Tuning a nanobody against a Streptomyces DUF5133 protein

The nanobody covers a largely helical face of its target, a DUF5133 domain-containing protein from Streptomyces. On this surface, leucines, a valine, a threonine and a tyrosine lie beside arginines and glutamates, whose long side chains offer packing surface as well as charge.

Target sequence: MPSLLRELVERCERLRRRSAADSDPQTARELEEATYTLCVLTGTRQLDTALYVARRQLADSLVRHQPLRH

Starting nanobody: AVQLQASGGGFVQPGGSLRLSCAASGFTSSIIITGWFRQAPGKEREFVSAIGGRTGYTYYADSVKGRFTISRDNSKNTVYLQMNSLRAEDTATYYCAALARRAGVRFEGYYYWGQGTQVTVSS

In silico complex, binder last:
Amino acid sequence: MPSLLRELVERCERLRRRSAADSDPQTARELEEATYTLCVLTGTRQLDTALYVARRQLADSLVRHQPLRH
Amino acid sequence: AVQLQASGGGFVQPGGSLRLSCAASGFTSSIIITGWFRQAPGKEREFVSAIGGRTGYTYYADSVKGRFTISRDNSKNTVYLQMNSLRAEDTATYYCAALARRAGVRFEGYYYWGQGTQVTVSS
């Protein structure tokens, strides 16, 4: 579903930016949990691959939800 | 294995409220995220809301933000969906689903689905 996938992508990206700027252990744990969930949802094993697959799926979902041209 | 029991559907007038419950049993410690999906006749199943992680981080579809609230009670292994300001377009069969960790295999899991509960919003 695009909405869950979009929300999770945004959360992973936000957490990664925060983790890079601040070595907060709580942020790292949250990123690990969100990464795990995104990886399972996308059938991948690392964050960068999961983000790539998720972004591609989101692009495909937008095309499928556009009005049909006939 | 994980079993999910969804309940709380019914008939309600526009503007009304309903609360759905999803009770989990079995290997509930393996669950990493639980959510609600809905499907109206002739439409694709769509995501509604989910809750997961140790802190209970929540996710919502844009169409329900501000109207629906997902929550959980870990002592009862139950996830709730409070649906307020209901509209005709919220009419659907609502399904509870969970993604559970597969023991011994990283980044793989099992999907479990409950039976649907009908929500009908009609004037």
């Amino acid at each position: 579903m695009p909405s869950l996938l979009r929300e999770l992508v945004e959360r992973c990206e936000r957490l990664r930016r925060r983790s890079a700027a601040d070595s907060d252990p709580q942020t790292a744990r949250e990123l690990e949990e969100a990464t795990y969930t995104l990886c399972v949802l996308t059938g991948t094993r690392q964050l960068d691959t999961a983000l790539y697959v998720a972004r591609r799926q989101l692009a495909d979902s937008l095309v499928r939800h556009q009005p049909l041209r006939h | 294995a994980v079993q999910l029991q969804a309940s709380g559907g019914g008939f309600v007038q526009p503007g009304g409220s309903l609360r759905l419950s999803c009770a989990a049993s079995g290997f509930t410690s393996s669950i990493i995220i639980t959510g609600w999906f809905r499907q109206a006749p002739g439409k694709e199943r769509e995501f509604v809301s989910a809750i997961g992680g140790r802190t209970g981080y929540t996710y919502y579809a844009d169409s329900v933000k501000g109207r629906f609230t997902i929550s959980r009670d870990n002592s009862k292994n139950t996830v709730y969906l409070q649906m307020n300001s209901l509209r005709a377009e919220d009419t659907a069969t609502y399904y509870c689903a969970a993604l559970a960790r597969r023991a011994g295999v990283r980044f793989e899991g099992y999907y479990y689905w409950g039976q649907g509960t009908q929500v009908t919003v009609s004037s």

All structures and binding changes here come from a computational assessment of predicted interfaces, and none is measured. Residues are numbered sequentially along each chain. Each variant is made from, and compared with, the best design so far, called the parent sequence.

The first variant combines I33A and Y111F. The binder's Ile33, in CDR1, rests on target Thr37, and its Tyr111, in CDR3, on target Leu41. Introducing the pair decreases predicted affinity, and the parent sequence stays. The variant cannot be placed reliably on the target, so its contacts offer no explanation, and neither mutation can be blamed alone.

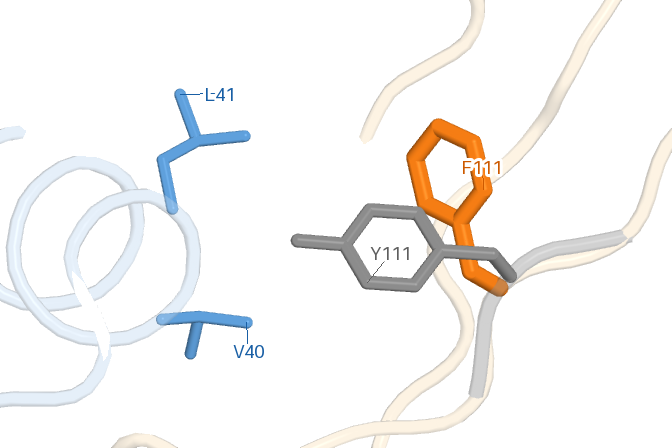
Y111F is overlaid on the parent's pose near target Val40 and Leu41, with the old side chain gray, the new one orange and target residues blue. Each close-up shows one of several predicted models, with close polar atoms joined by dashes; a bond that most other predictions lack is treated as absent in the text.

R54L changes a CDR2 arginine that lies against target Arg29 and Glu33 and makes a backbone hydrogen bond to the latter. After R54L, the binder is predicted to bind far tighter, and the mutation is kept. The backbone bond survives, while the binder's Thr55 gains contact with target Glu30 and hydrogen bonds to Glu33. Removing a bulky arginine from beside another may let the loop settle.

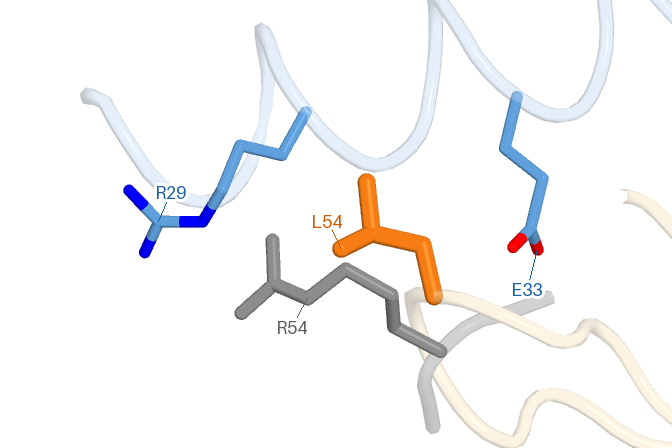
R54L is shown with target Arg29 and Glu33.

G52L adds a side chain to a CDR2 glycine that only grazes target Glu33. The prediction is a gain in affinity, so Leu52 joins the parent sequence. It lies against target Glu33 and Thr37, and the binder's Ile32, Leu54 and Leu99 gain contact with target Val40, Glu33 and Leu41, respectively. The leucine probably fills empty space.

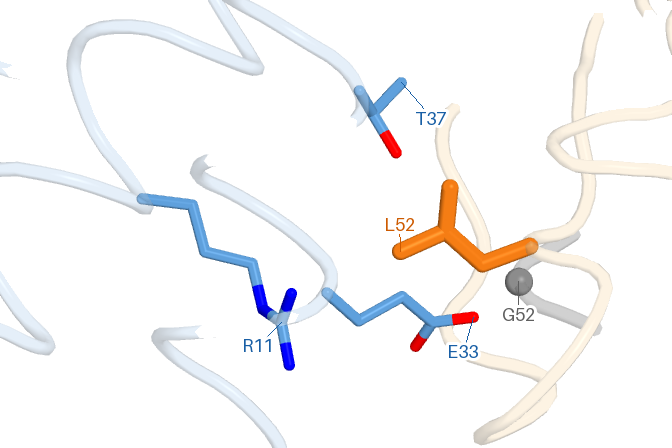
G52L is shown with target Arg11, Glu33 and Thr37.

Y59F and R106E come together. In CDR2, Tyr59 covers target Leu4, Glu7, Leu8 and Arg11, while in CDR3, Arg106 makes a backbone hydrogen bond to target Arg45. The modelled interaction gains strength, and both mutations carry forward. Phe59 keeps the same partners, whereas Glu106 loses the bond and merely brushes target Tyr36. A less polar ring may suit the leucine patch, but this variant cannot separate the two effects.

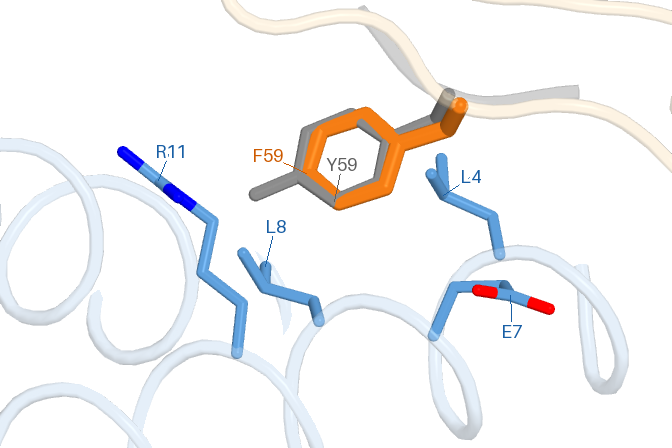
Y59F is shown with target Leu4, Glu7, Leu8 and Arg11.

L54K puts a positive charge where the binder's Leu54 now touches target Arg29 and Glu33. Predicted binding is essentially unaffected, and leucine stays. Lys54 retains the packing and backbone bond with Glu33. Its tolerance suggests that charge alone does not explain the earlier benefit of replacing arginine.

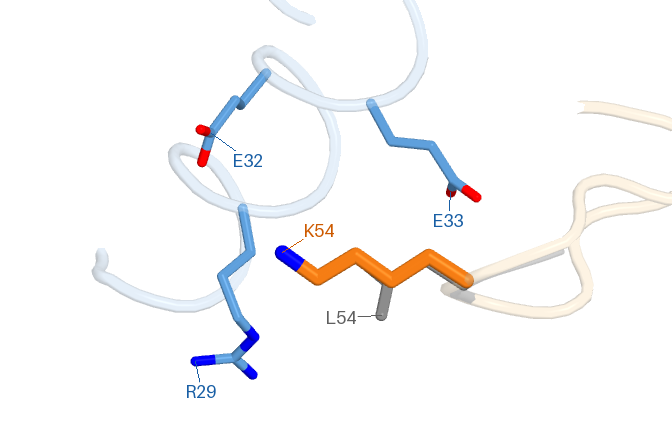
L54K is shown with target Arg29, Glu32 and Glu33.

G53N alters a CDR2 glycine in faint contact with target Glu33. The computed affinity is severely compromised, and the mutation is dropped. Asn53 hardly reaches Glu33 either, and the binder's Ile33 loses contact with target Leu4. The local contacts explain little, though the loop may need a backbone shape that favors glycine.

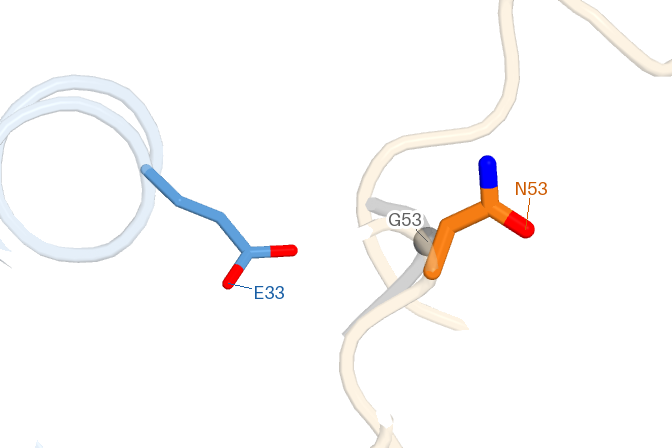
G53N is shown with target Glu33.

Y57L replaces a CDR2 tyrosine that leans on target Arg11 and hydrogen-bonds to Arg14. Introducing it increases predicted affinity, and this variant becomes the parent sequence. Leu57 gives up that bond but touches target Arg11 and Glu30. The binder's Leu52 now reaches target Ala34, its Thr55 meets Arg29, and its Gly53 makes a backbone hydrogen bond to Glu33. The smaller side chain seems to seat the whole loop better, although Phe59 loses touch with target Leu4.

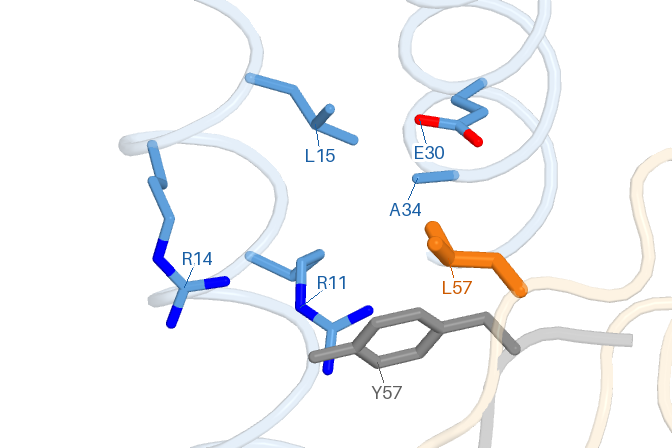
Y57L is shown with target Arg11, Arg14, Leu15, Glu30 and Ala34.

T55N and L57A both alter CDR2. Thr55 contacts target Arg29, Glu30 and Glu33, hydrogen-bonding to the last, and Leu57 spans target Arg11 and Glu30. After these mutations, the binder is expected to bind far more loosely, and neither is kept. Asn55 preserves the hydrogen bonds but leaves Arg29, and Ala57 falls short of Glu30. The backbone bonds from binder Gly53 and Thr58 to target Glu33 and Arg11 also vanish. Either mutation could be unseating the loop.

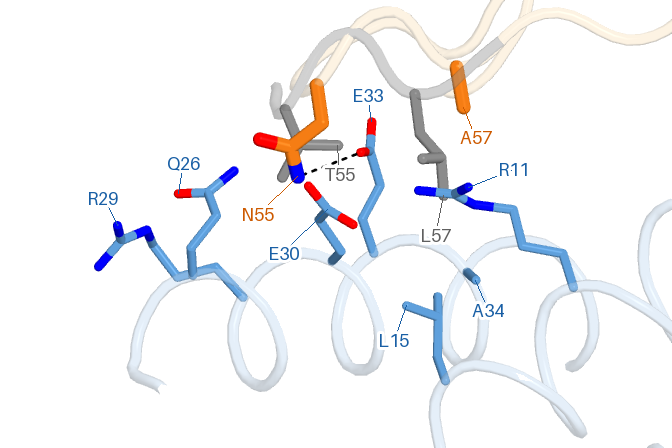
T55N and L57A are shown with target residues including Arg11, Arg29, Glu30 and Glu33.

T55D makes the same threonine acidic, at its site against target Arg29, Glu30 and Glu33. The prediction is a large loss in affinity, so threonine remains. No dependable bound arrangement emerges, but repulsion from the two glutamates is a plausible cause.

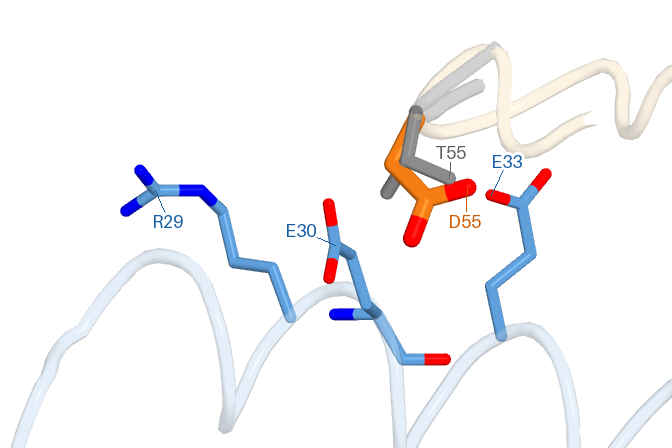
T55D is overlaid on the parent's pose near target Arg29, Glu30 and Glu33.

I32Y enlarges a CDR1 isoleucine nestled against target Tyr36, Thr37 and Val40. The modelled interaction loses much of its strength, and the parent sequence stands. Tyr32 hydrogen-bonds to Tyr36 but no longer touches Thr37. The binder's Leu52 also loses Thr37, and its Arg101 loses Tyr36, suggesting that the ring displaces its neighbors.

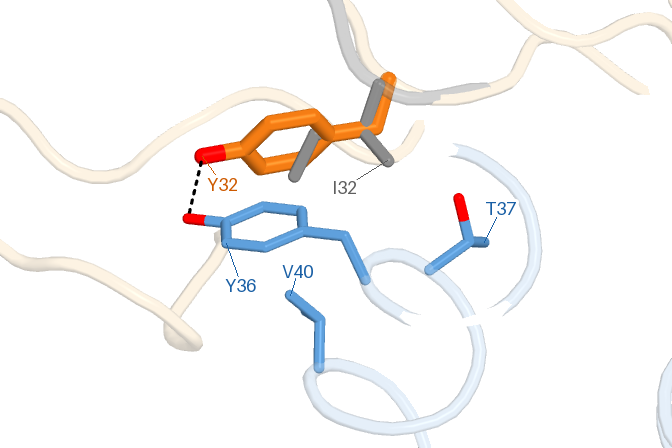
I32Y is shown with target Tyr36, Thr37 and Val40.

F59H is paired with E106F. The binder's Phe59 sits on target Glu7, Leu8 and Arg11, while its Glu106 skims target Tyr36 and Arg45. Predicted binding suffers greatly, and both are discarded. The variant's position on the target is uncertain. Histidine may be too polar for this patch, but the other mutation could equally be responsible.

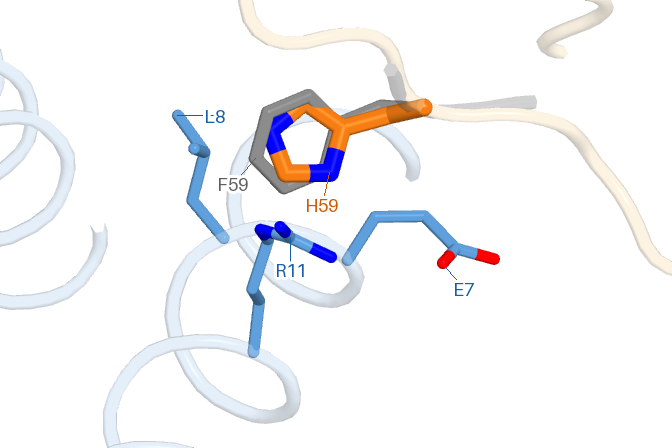
F59H is shown with target Glu7, Leu8 and Arg11.

L57Y and F59Y restore the original CDR2 tyrosines, where Leu57 meets target Arg11 and Glu30 and Phe59 meets target Glu7, Leu8 and Arg11. Together they give a sharply compromised computed affinity and are not retained. Tyr59 regains target Leu4, but Tyr57 misses Glu30. The contacts that binder Leu52, Gly53 and Thr55 gained with Y57L disappear, consistent with a return to the loop's earlier seating.

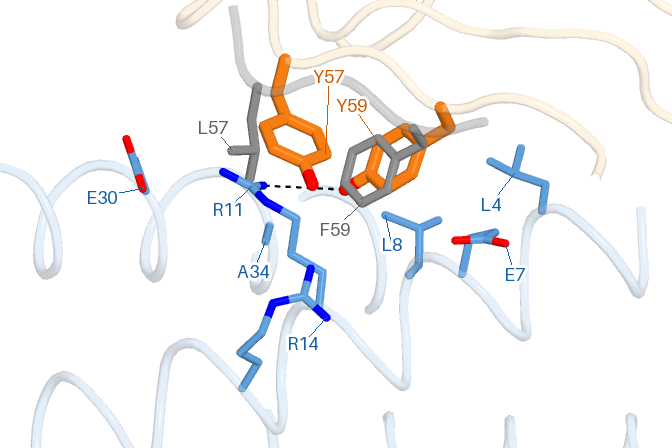
L57Y and F59Y are shown with target residues including Leu4, Glu7, Leu8, Arg11 and Glu30.

L52V shortens the binder leucine lying across target Glu33, Ala34 and Thr37. Introducing it decreases predicted affinity, so leucine is kept. Val52 reaches only Glu33, which loses its backbone bond with binder Gly53 and its packing with Leu54. Valine appears too short to fill the space.

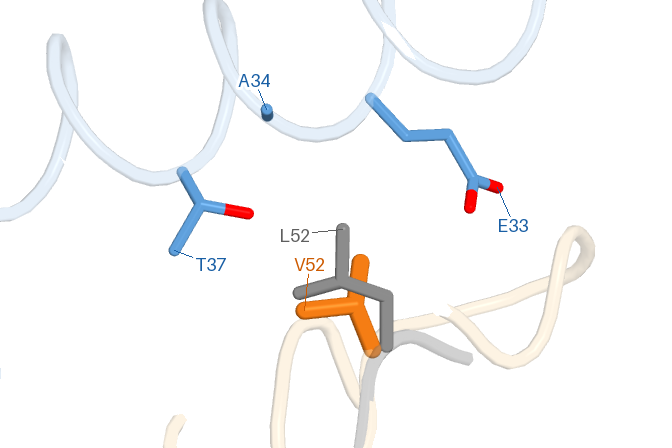
L52V is shown with target Glu33, Ala34 and Thr37.

L52R and Y111Q change that same leucine and the CDR3 tyrosine touching target Leu41 and His70. After both, the binder is predicted to bind far more loosely, and the parent sequence is unchanged. There is no trustworthy model of the new contacts. Either polar replacement might disrupt nonpolar packing.

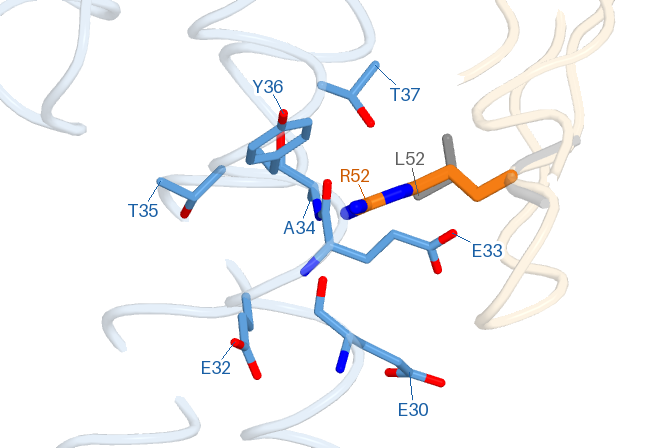
L52R is overlaid on the parent's pose near target residues including Glu33, Ala34 and Thr37.

R101N shortens a CDR3 arginine that lies against target Tyr36 and hydrogen-bonds to it. The prediction is no real difference, and arginine stays. Asn101 keeps a hydrogen bond without the packing, which suggests that this packing adds little.

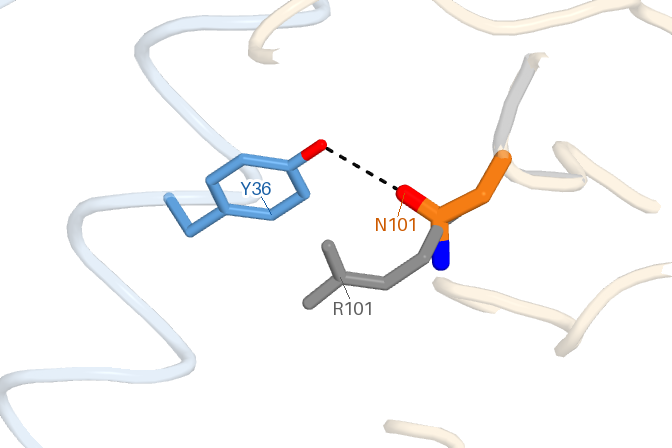
R101N is shown with target Tyr36.

F59Y by itself adds a hydroxyl to the binder ring covering target Glu7, Leu8 and Arg11. The modelled interaction is much weaker than that of the parent sequence, which is retained. Tyr59 has the same partners, while binder Ile32 loses target Tyr36. These contacts hardly explain so large an effect, though partly burying a hydroxyl may be costly. The result supports a role for Phe59 in the earlier paired gain.

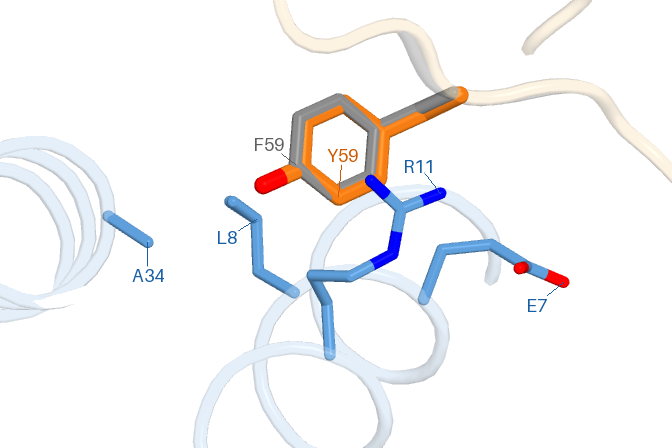
F59Y is shown with target Glu7, Leu8, Arg11 and Ala34.

L54K recurs, now with Leu57 in the binder and with Leu54 touching only target Glu33. Predicted binding is again about the same, and leucine remains. Lys54 preserves both the packing and the backbone hydrogen bond, so the contribution here probably rests on features that the two residues share.

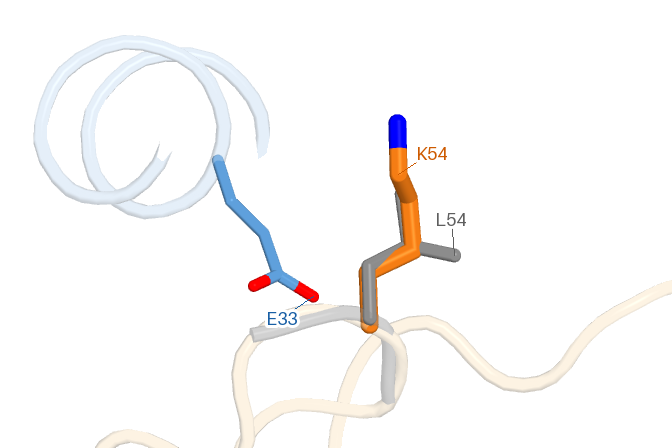
L54K is shown with target Glu33.

The best design overall carries G52L, R54L, Y57L, Y59F and R106E. Its interface is modelled with confidence, and it is predicted to bind far better than the starting nanobody.

Final sequence: AVQLQASGGGFVQPGGSLRLSCAASGFTSSIIITGWFRQAPGKEREFVSAILGLTGLTFYADSVKGRFTISRDNSKNTVYLQMNSLRAEDTATYYCAALARRAGVEFEGYYYWGQGTQVTVSS

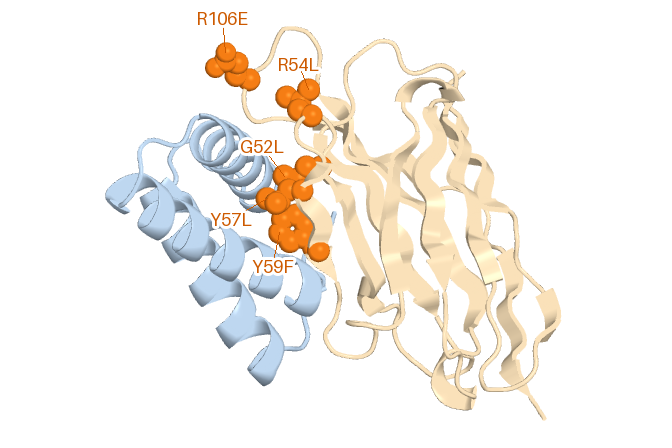
The final complex is shown with the target pale blue, the binder pale orange and the side chains that differ from the start as orange spheres.

The predictions favor a binder whose CDR2 fits closely around target Glu33. They prefer leucine at binder position 52 to reach target Ala34 and Thr37, glycine at 53, and threonine at 55 beside the target's glutamates. Leucine at 57 and phenylalanine at 59 supply nonpolar packing around target Arg11, while position 54 accepts leucine or lysine and fares worse with arginine. Outside this loop, binder Ile32, Leu99, Phe107 and Tyr111 cover the target helix from Tyr36 to Leu41, although only Ile32 is tested alone. Binder position 101 tolerates arginine or asparagine, and the value of Glu106 is unresolved.

The changes they disfavor in the binder are a shorter side chain at 52, asparagine at 53, aspartate at 55, and tyrosine at 32, 57 or 59. On this surface, predicted affinity seems to depend more on side chains that let the whole loop sit well than on any single side-chain hydrogen bond.